The target was ribonuclease VapC from the TACK group: MIVVDASALTAFFLREEGWRGLAPYMVRTVSVDHVVKEFYNAVWKALVLRGRISGREAAGVLRLFRRYLAKNMELRDERLYIDEAYSIAVRRRITIYDALYIALAREEKLPLLTLDERQAEAARMEGVETINPATG

The starting nanobody, numbered sequentially along its chain: EVQLVESGGGLVKPGGSLRLSCAASGFTSQFLIKFWFRQAPGKEREFVSAIEDDDVQVYADSVKGRFTISRDNAKNSLYLQMNSLRAEDTAVYYCVTFDFGSSSGPFYWGQGTLVTVSS

The predicted pose of the binder on its target:
Amino acid sequence: MIVVDASALTAFFLREEGWRGLAPYMVRTVSVDHVVKEFYNAVWKALVLRGRISGREAAGVLRLFRRYLAKNMELRDERLYIDEAYSIAVRRRITIYDALYIALAREEKLPLLTLDERQAEAARMEGVETINPATG
Amino acid sequence: EVQLVESGGGLVKPGGSLRLSCAASGFTSQFLIKFWFRQAPGKEREFVSAIEDDDVQVYADSVKGRFTISRDNAKNSLYLQMNSLRAEDTAVYYCVTFDFGSSSGPFYWGQGTLVTVSS
Repeated sequence: MIVVDASALTAFFLREEGWRGLAPYMVRTVSVDHVVKEFYNAVWKALVLRGRISGREAAGVLRLFRRYLAKNMELRDERLYIDEAYSIAVRRRITIYDALYIALAREEKLPLLTLDERQAEAARMEGVETINPATG
Repeated sequence: EVQLVESGGGLVKPGGSLRLSCAASGFTSQFLIKFWFRQAPGKEREFVSAIEDDDVQVYADSVKGRFTISRDNAKNSLYLQMNSLRAEDTAVYYCVTFDFGSSSGPFYWGQGTLVTVSS
């Protein structure tokens, strides 16, 4: 089981560069409930701001993600991690949103799957193992 | 409905070979990734190999050079050739697919086939 942040989740479901390398890790994942908002916002950006996908494609991606949430992903209440996330965010000069994933991974003693190198570096500094399929 | 049926498991001596097969049906999408996963007694499921629609093959480090994944799209079949088998390869092997177009969910699992490597 692995913690996923919004970067990995978005890349997988929107099939961004490197998404295929994420697939082996996506079978059983955990995240903070905040990731759902981040994912929906990423789909909205891809449709509305960037025009990378059609409305039909966006609807299909969201249907797939809802089924994924029901079968393959566990969500944790961000409030259980928010104080630790704040401390991490201060120490590593990252957002609290990003630090929530690190706090979860640290508390649950799970690796963090991320494609965001700044996220990965902060996680390693907090003693969290990181997985980035592009580097192996 | 997607159905995956593994076969070809069995008992084999260390250093031996075995070929696993997976028959797949019910797929409607061209964007499929096909996997082999395994679960040793008392351990979590682990990734073994994947093959993508463009024939890019991926292997776990523990099996690289010994296992070969292949497919036959005309027969909707996935294969795993396992050579130089070791005791640590003893596990239930699962055929797994990812289907972006499925209404039932993104990942499908077969029932598994048991491979035992033992003297």

All structures and binding outcomes here were computed predictions, and none was measured experimentally.

The first trial made p.Ile33Val in the binder's CDR1, and for this variant we'd expect weaker binding than the starting design's. Ile33 had rested against target Trp19, whereas the variant could not be placed reliably. Valine is one carbon shorter and may have failed to reach the ring. The starting design remained the current lead.

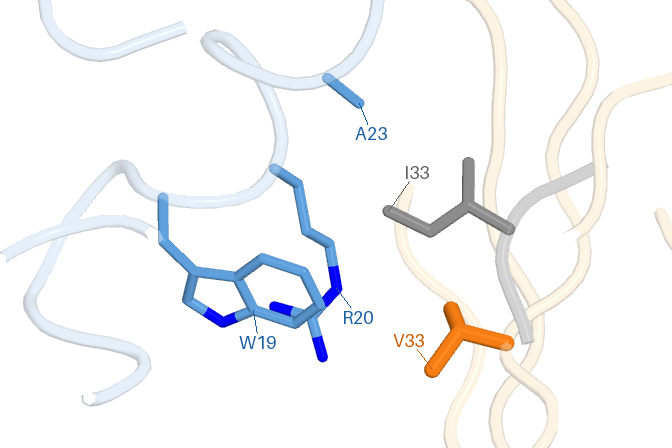
The p.Ile33Val mutation, with the old side chain gray, the new one orange, and target Trp19, Arg20 and Ala23 blue. In every panel, a dashed line is a polar contact in that particular model; the discussion ignores those that don't recur across predictions.

In trial 2, with p.Phe100Leu and p.Gly105Leu in CDR3, the binder's predicted hold was weaker. Phe100 had nestled among target Arg15, Trp19 and Leu64, while Gly105 only grazed target Arg67 and Lys71. No dependable pose emerged, and either losing a broad aromatic face or replacing a flexible glycine could have been responsible.

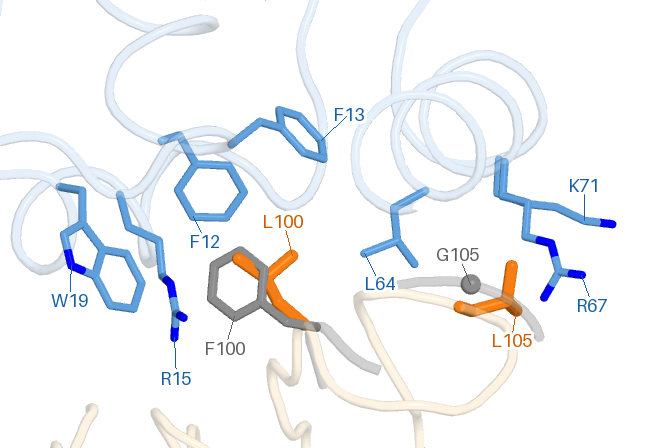
The p.Phe100Leu and p.Gly105Leu mutations near target Arg15, Trp19, Leu64, Arg67 and Lys71.

According to the prediction, trial 3's p.Phe100Asn and p.Gly105Ser made the binder worse at holding the target. The new contacts were uncertain. Small, polar asparagine seemed a poor substitute for a ring lying against target Trp19 and Leu64, though the serine might also have mattered.

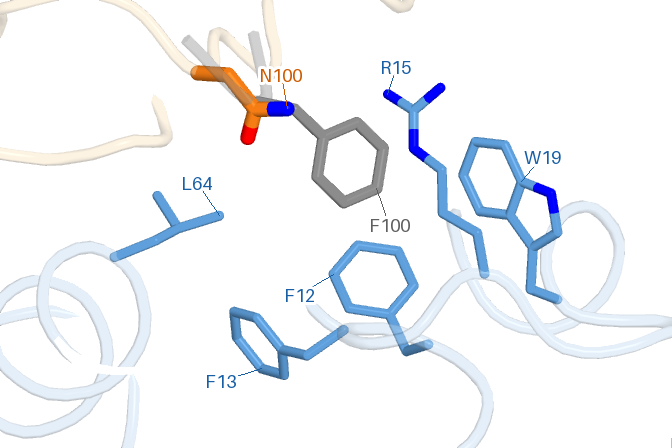
The p.Phe100Asn mutation among target Phe12, Phe13, Arg15, Trp19 and Leu64.

Trial 4 combined p.Phe31Pro and p.Ile33Val in CDR1 with p.Pro106Leu in CDR3, and binding was expected to be weaker than the current lead's. Phe31 had merely brushed target Arg15, while Pro106 had sat against target Leu64 and Tyr68. The variant had no trustworthy pose. Because p.Ile33Val had already hurt alone, the result said little about its companions.

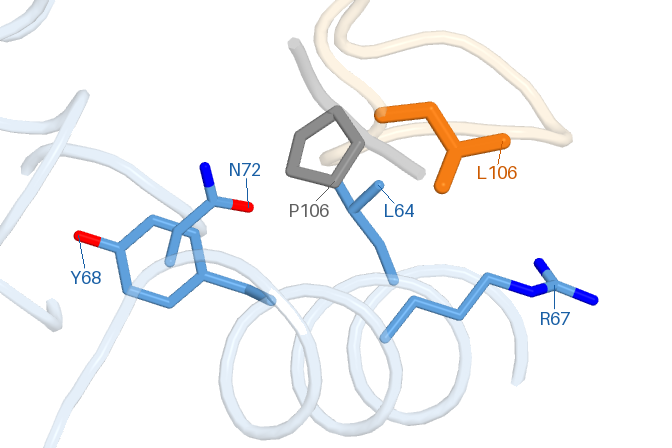
The p.Pro106Leu mutation, laid onto the earlier pose, with target Leu64, Arg67, Tyr68 and Asn72.

With p.Phe35Ile in CDR1 and p.Ser102Arg in CDR3, the modelled hold in trial 5 was weaker. Phe35 had covered target Ala23 and Pro24, and Ser102's backbone had hydrogen-bonded to target Arg67. The new arrangement was unresolved, but isoleucine may have covered less surface, or the added arginine may have been repelled by Arg67.

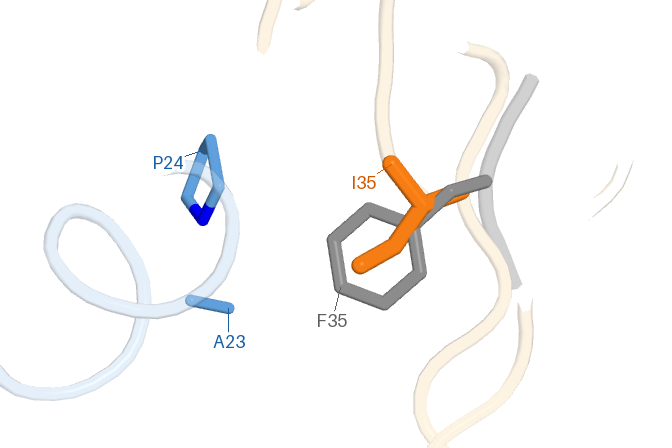
The p.Phe35Ile mutation beside target Ala23 and Pro24.

Trial 6's p.Phe107Thr, in CDR3, was predicted to make the binder worse at holding the target. Phe107 had lain against target Met26 and Val27, and the variant could not be positioned with confidence. Threonine was probably too small and polar for that hydrophobic patch.

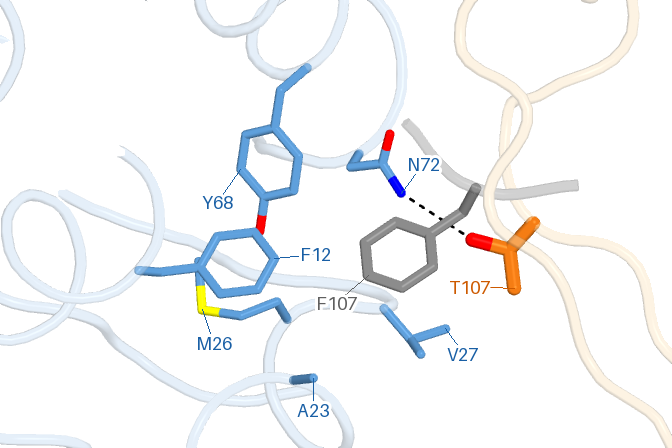
The p.Phe107Thr mutation near target Met26, Val27 and Tyr68.

For trial 7's p.Phe107Tyr variant, we'd expect weaker binding than the current lead's. Tyrosine retained the ring that had met target Met26 and Val27 but added a hydroxyl, which is costly to bury without a partner. With no reliable pose, the contacts could not establish whether that happened here.

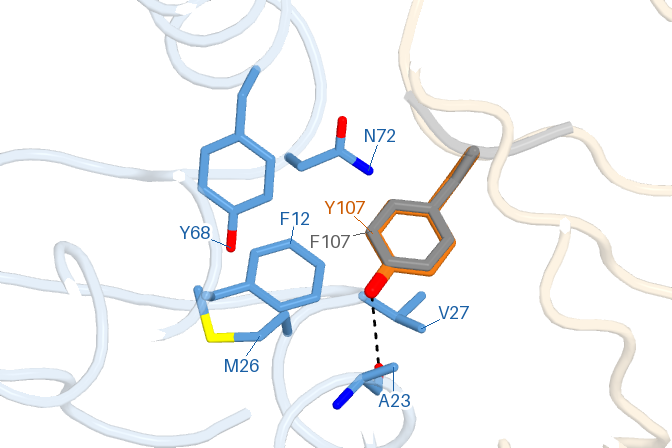
The p.Phe107Tyr mutation near target Ala23, Met26 and Val27.

In trial 8, with p.Phe31Tyr, p.Phe100His and p.Ser103Tyr, the computed hold was weaker. Ser103, in CDR3, had hydrogen-bonded to target Arg67 through its backbone, and the variant's contacts could not be determined. The smaller, more polar histidine may have suited target Trp19 and Leu64 poorly, or a bulky Tyr103 may have disturbed the loop.

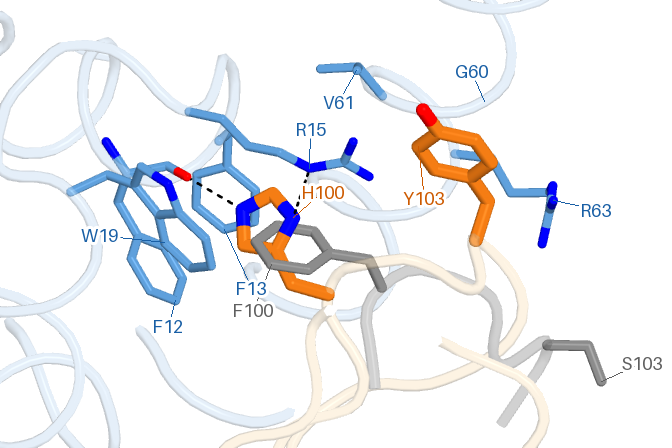
The p.Phe100His and p.Ser103Tyr mutations with target Phe12, Arg15, Trp19, Val61 and Arg63.

In trial 9, p.Leu32Glu in CDR1 and p.Val58Arg in CDR2 were predicted to make the binder better at holding the target. Neither original residue had made steady contact. Glu32 now formed a salt bridge with target Arg15, and Arg58 skimmed target Arg20 and Gly21. Charge pairing was a plausible contributor, although neither mutation was tested alone. Both were carried into the current lead.

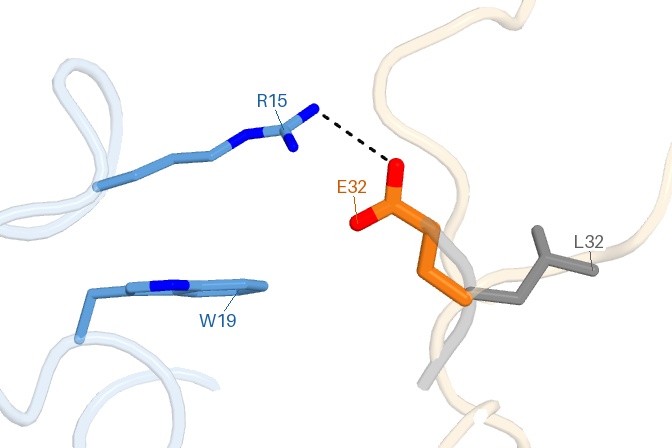
The p.Leu32Glu mutation near target Arg15 and Trp19.

For trial 10's combination of p.Phe31Pro and p.Phe107Tyr, we'd expect stronger binding than the current lead's. Position 31 had no lasting contact before or after. Phe107 had been touching target Met26, Val27, Tyr68 and Asn72, whereas Tyr107 kept the first two and hydrogen-bonded to the backbone of target Ala23, giving its hydroxyl a partner. The same tyrosine had hurt in trial 7, so its value may have depended on the surrounding sequence, or the proline may have helped by shaping CDR1. Both mutations were kept.

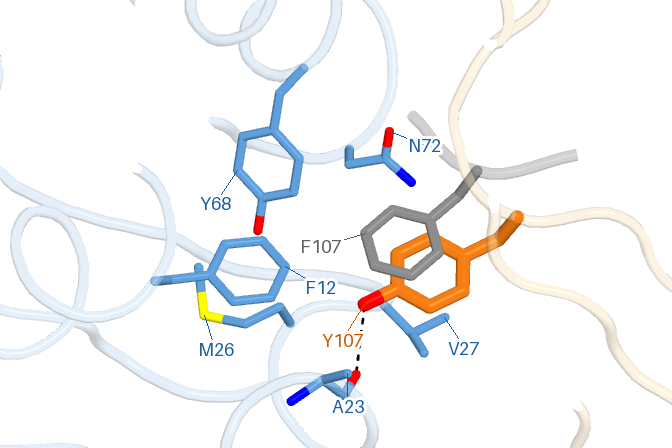
The p.Phe107Tyr mutation with target Ala23, Met26, Val27, Tyr68 and Asn72.

With p.Arg58Tyr in CDR2 and p.Ser104Asp in CDR3, the modelled hold in trial 11 was far weaker. Arg58 had leaned on target Gly21, and Ser104's backbone had hydrogen-bonded to target Lys71. The variant had no credible pose, so this trial alone could not show which mutation did the damage.

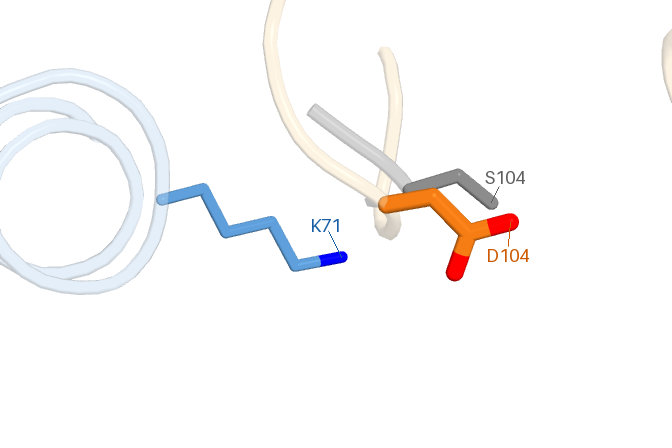
The p.Ser104Asp mutation beside target Lys71.

According to the prediction, trial 12's p.Asp99Ser, in CDR3, made the binder better at holding the target. Asp99 had made no consistent contact, and Ser99 only grazed target Leu64. Elsewhere, Pro106 gained contact with target Arg67 and Tyr107 with target Tyr68, while Glu32 lost its salt bridge, which was evidently dispensable. Removing a charge beside a hydrophobic surface may have let CDR3 settle more snugly. This variant became the current lead.

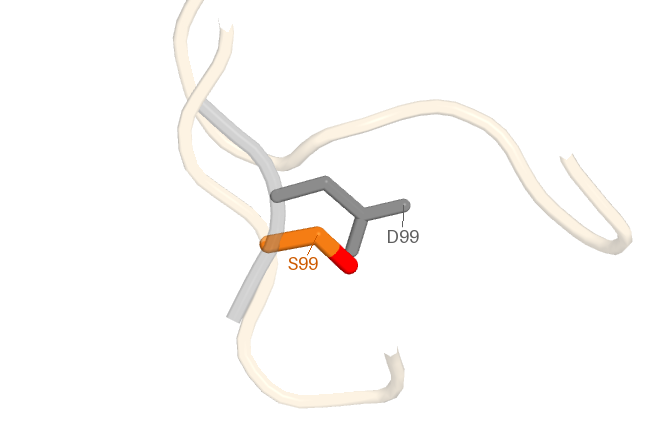
The p.Asp99Ser mutation, with no target residue close enough to be drawn.

Trial 13 made p.Ser104Tyr, p.Gly105Trp and p.Pro106Asn, and binding was expected to be far weaker than the current lead's. Tyr104 lacked serine's backbone bond to target Lys71. Trp105 lay against target Leu64, Tyr68 and Asn72, partly taking Pro106's place, while Asn106 made no steady contact. Arg58 gained a hydrogen bond to the backbone of target Pro133 and Phe98 met target Ala23, but Ile33 lost target Trp19 and Tyr107 lost target Tyr68. Such distant changes suggested that the bulkier loop had shifted the binder into a poorer fit.

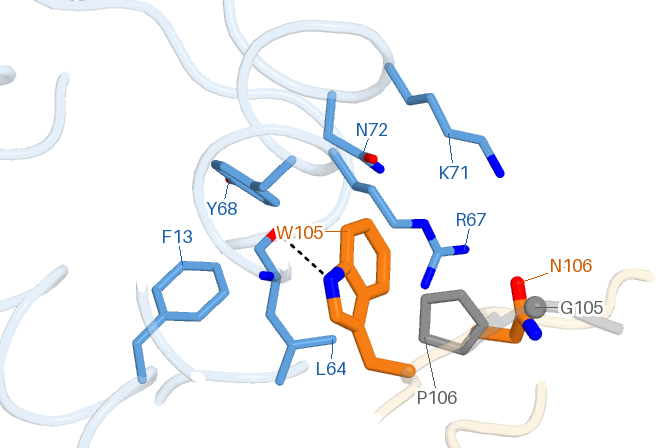
The p.Gly105Trp and p.Pro106Asn mutations, with the old binder laid onto the new pose, near target Leu64, Tyr68 and Asn72.

In trial 14, with p.Ser104Asp alone, the predicted hold was about the same, and the current lead stayed. The backbone bond to target Lys71 disappeared, and Asp104 only brushed target Arg67. That bond seemed to matter little, which pointed to p.Arg58Tyr as the likelier culprit in trial 11, although the current lead had changed since then.

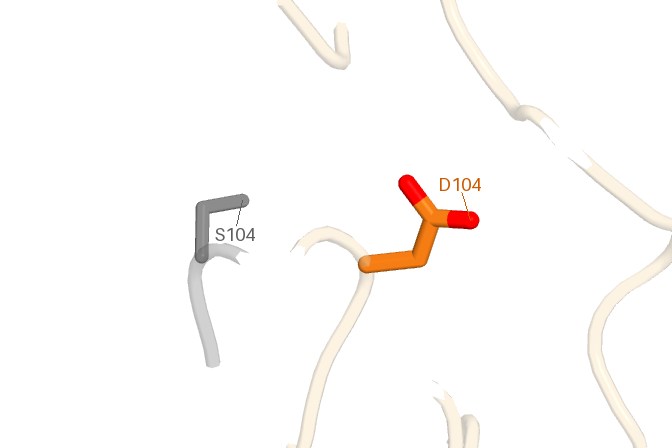
The p.Ser104Asp mutation, with the old binder laid onto the new pose and no target residue near enough to draw.

Trial 15's p.Ser103Glu and p.Ser104Asp were predicted to leave the binder about as good at holding the target, and were not kept. The serines' backbone bonds to target Arg67 and Lys71 were lost, Glu103 scarcely reached Arg67, and Asp104 had no steady partner. Placing acids near these basic residues was not enough to make salt bridges.

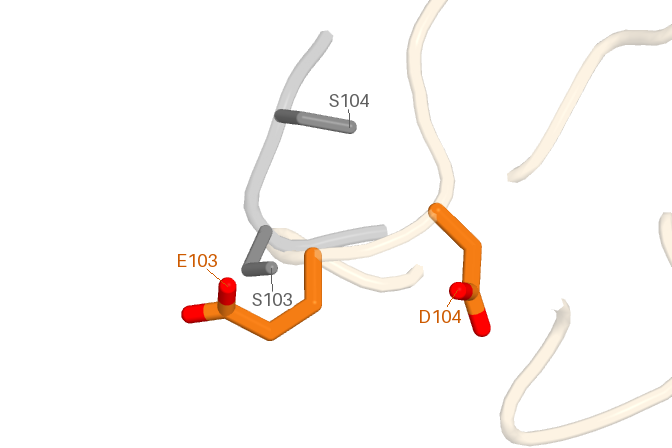
The p.Ser103Glu and p.Ser104Asp mutations, with the old binder laid onto the new pose and no target residue near enough to draw.

For trial 16's p.Ile33Val and p.Gly105Asn, we'd expect weaker binding than the current lead's. Ile33 had touched target Trp19 and Arg20, whereas Val33 touched target Arg20 and Ala23. Asn105 rested on target Lys71, and Pro106 lost target Arg67. Given trial 1, the shorter valine was the more probable cause.

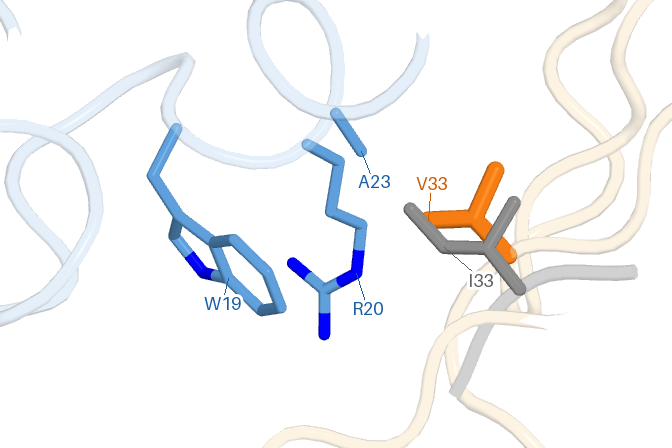
The p.Ile33Val mutation near target Trp19, Arg20 and Ala23.

With p.Arg58Tyr and p.Ser99Gln, the computed hold in trial 17 was far weaker. Arg58 had only skimmed target Gly21, as Ser99 had target Leu64, and the variant could not be placed reliably. Such light contacts did not explain so large a loss. Tyr58 had now appeared in two steep declines, perhaps because its rigid ring fitted poorly, though glutamine could also have crowded CDR3.

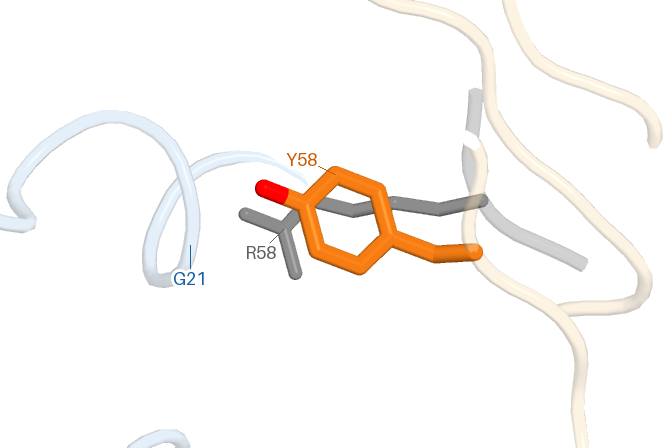
The p.Arg58Tyr mutation beside target Gly21.

According to the prediction, trial 18's p.Gly101Lys, p.Gly105Asn and p.Pro106Leu, all in CDR3, made the binder better at holding the target. Position 101 had no steady contact either way. Asn105 hydrogen-bonded to target Lys71, which glycine had only grazed. Leu106 kept proline's contact with target Tyr68 but exchanged target Leu64 and Arg67 for Phe13. Meanwhile, Phe100 gained target Phe12 and Tyr107 lost target Tyr68. The new bond and hydrophobic contacts may both have helped, though no mutation was isolated. All three were kept.

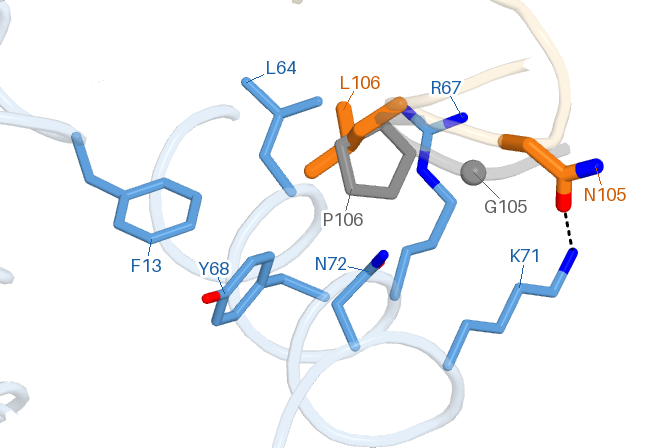
The p.Pro106Leu and p.Gly105Asn mutations with target Phe13, Leu64, Tyr68 and Lys71.

This was the best design overall, confidently modelled and predicted to bind far better than the start: EVQLVESGGGLVKPGGSLRLSCAASGFTSQPEIKFWFRQAPGKEREFVSAIEDDDVQRYADSVKGRFTISRDNAKNSLYLQMNSLRAEDTAVYYCVTFSFKSSSNLYYWGQGTLVTVSS

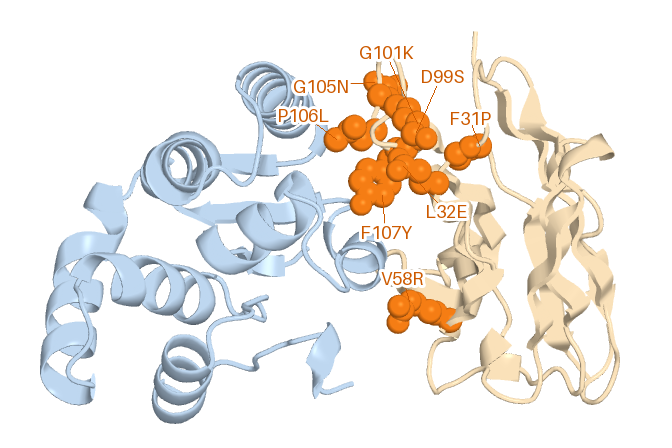
The final complex, with the target pale blue, the binder pale orange and side chains that differ from the start as orange spheres.

Overall, the predictions favored broad hydrophobic coverage of the target's helices. The binder's Phe98, Phe100 and Leu106 together covered target Phe12, Phe13, Trp19, Leu64 and Tyr68. Its Phe35 and Tyr107, with framework residues Phe37, Phe47 and Trp109, covered target Ala23, Pro24, Met26 and Val27. Polar contacts completed the interface: Asp53 paired with target Arg20, which Ile33 and Glu52 also touched, the backbone of Ser102 to Ser104 bonded to target Arg67, and Asn105 to target Lys71. Glu44 and Tyr107 bonded to the target's backbone at Met1 and Ala23, respectively.

In the binder, the predictions favored isoleucine over valine at 33, a small neutral residue at 99 and an aromatic ring at 107. Less certainly, since these were changed only in combinations, they favored phenylalanine at 35 and 100 and a nonpolar residue at 106, and disfavored tyrosine at 58 and bulky rings at 104 and 105. Acids at 103 and 104 brought no predicted gain. Several mutations in the final design had first appeared in losing variants, so a single loss was not enough to rule one out.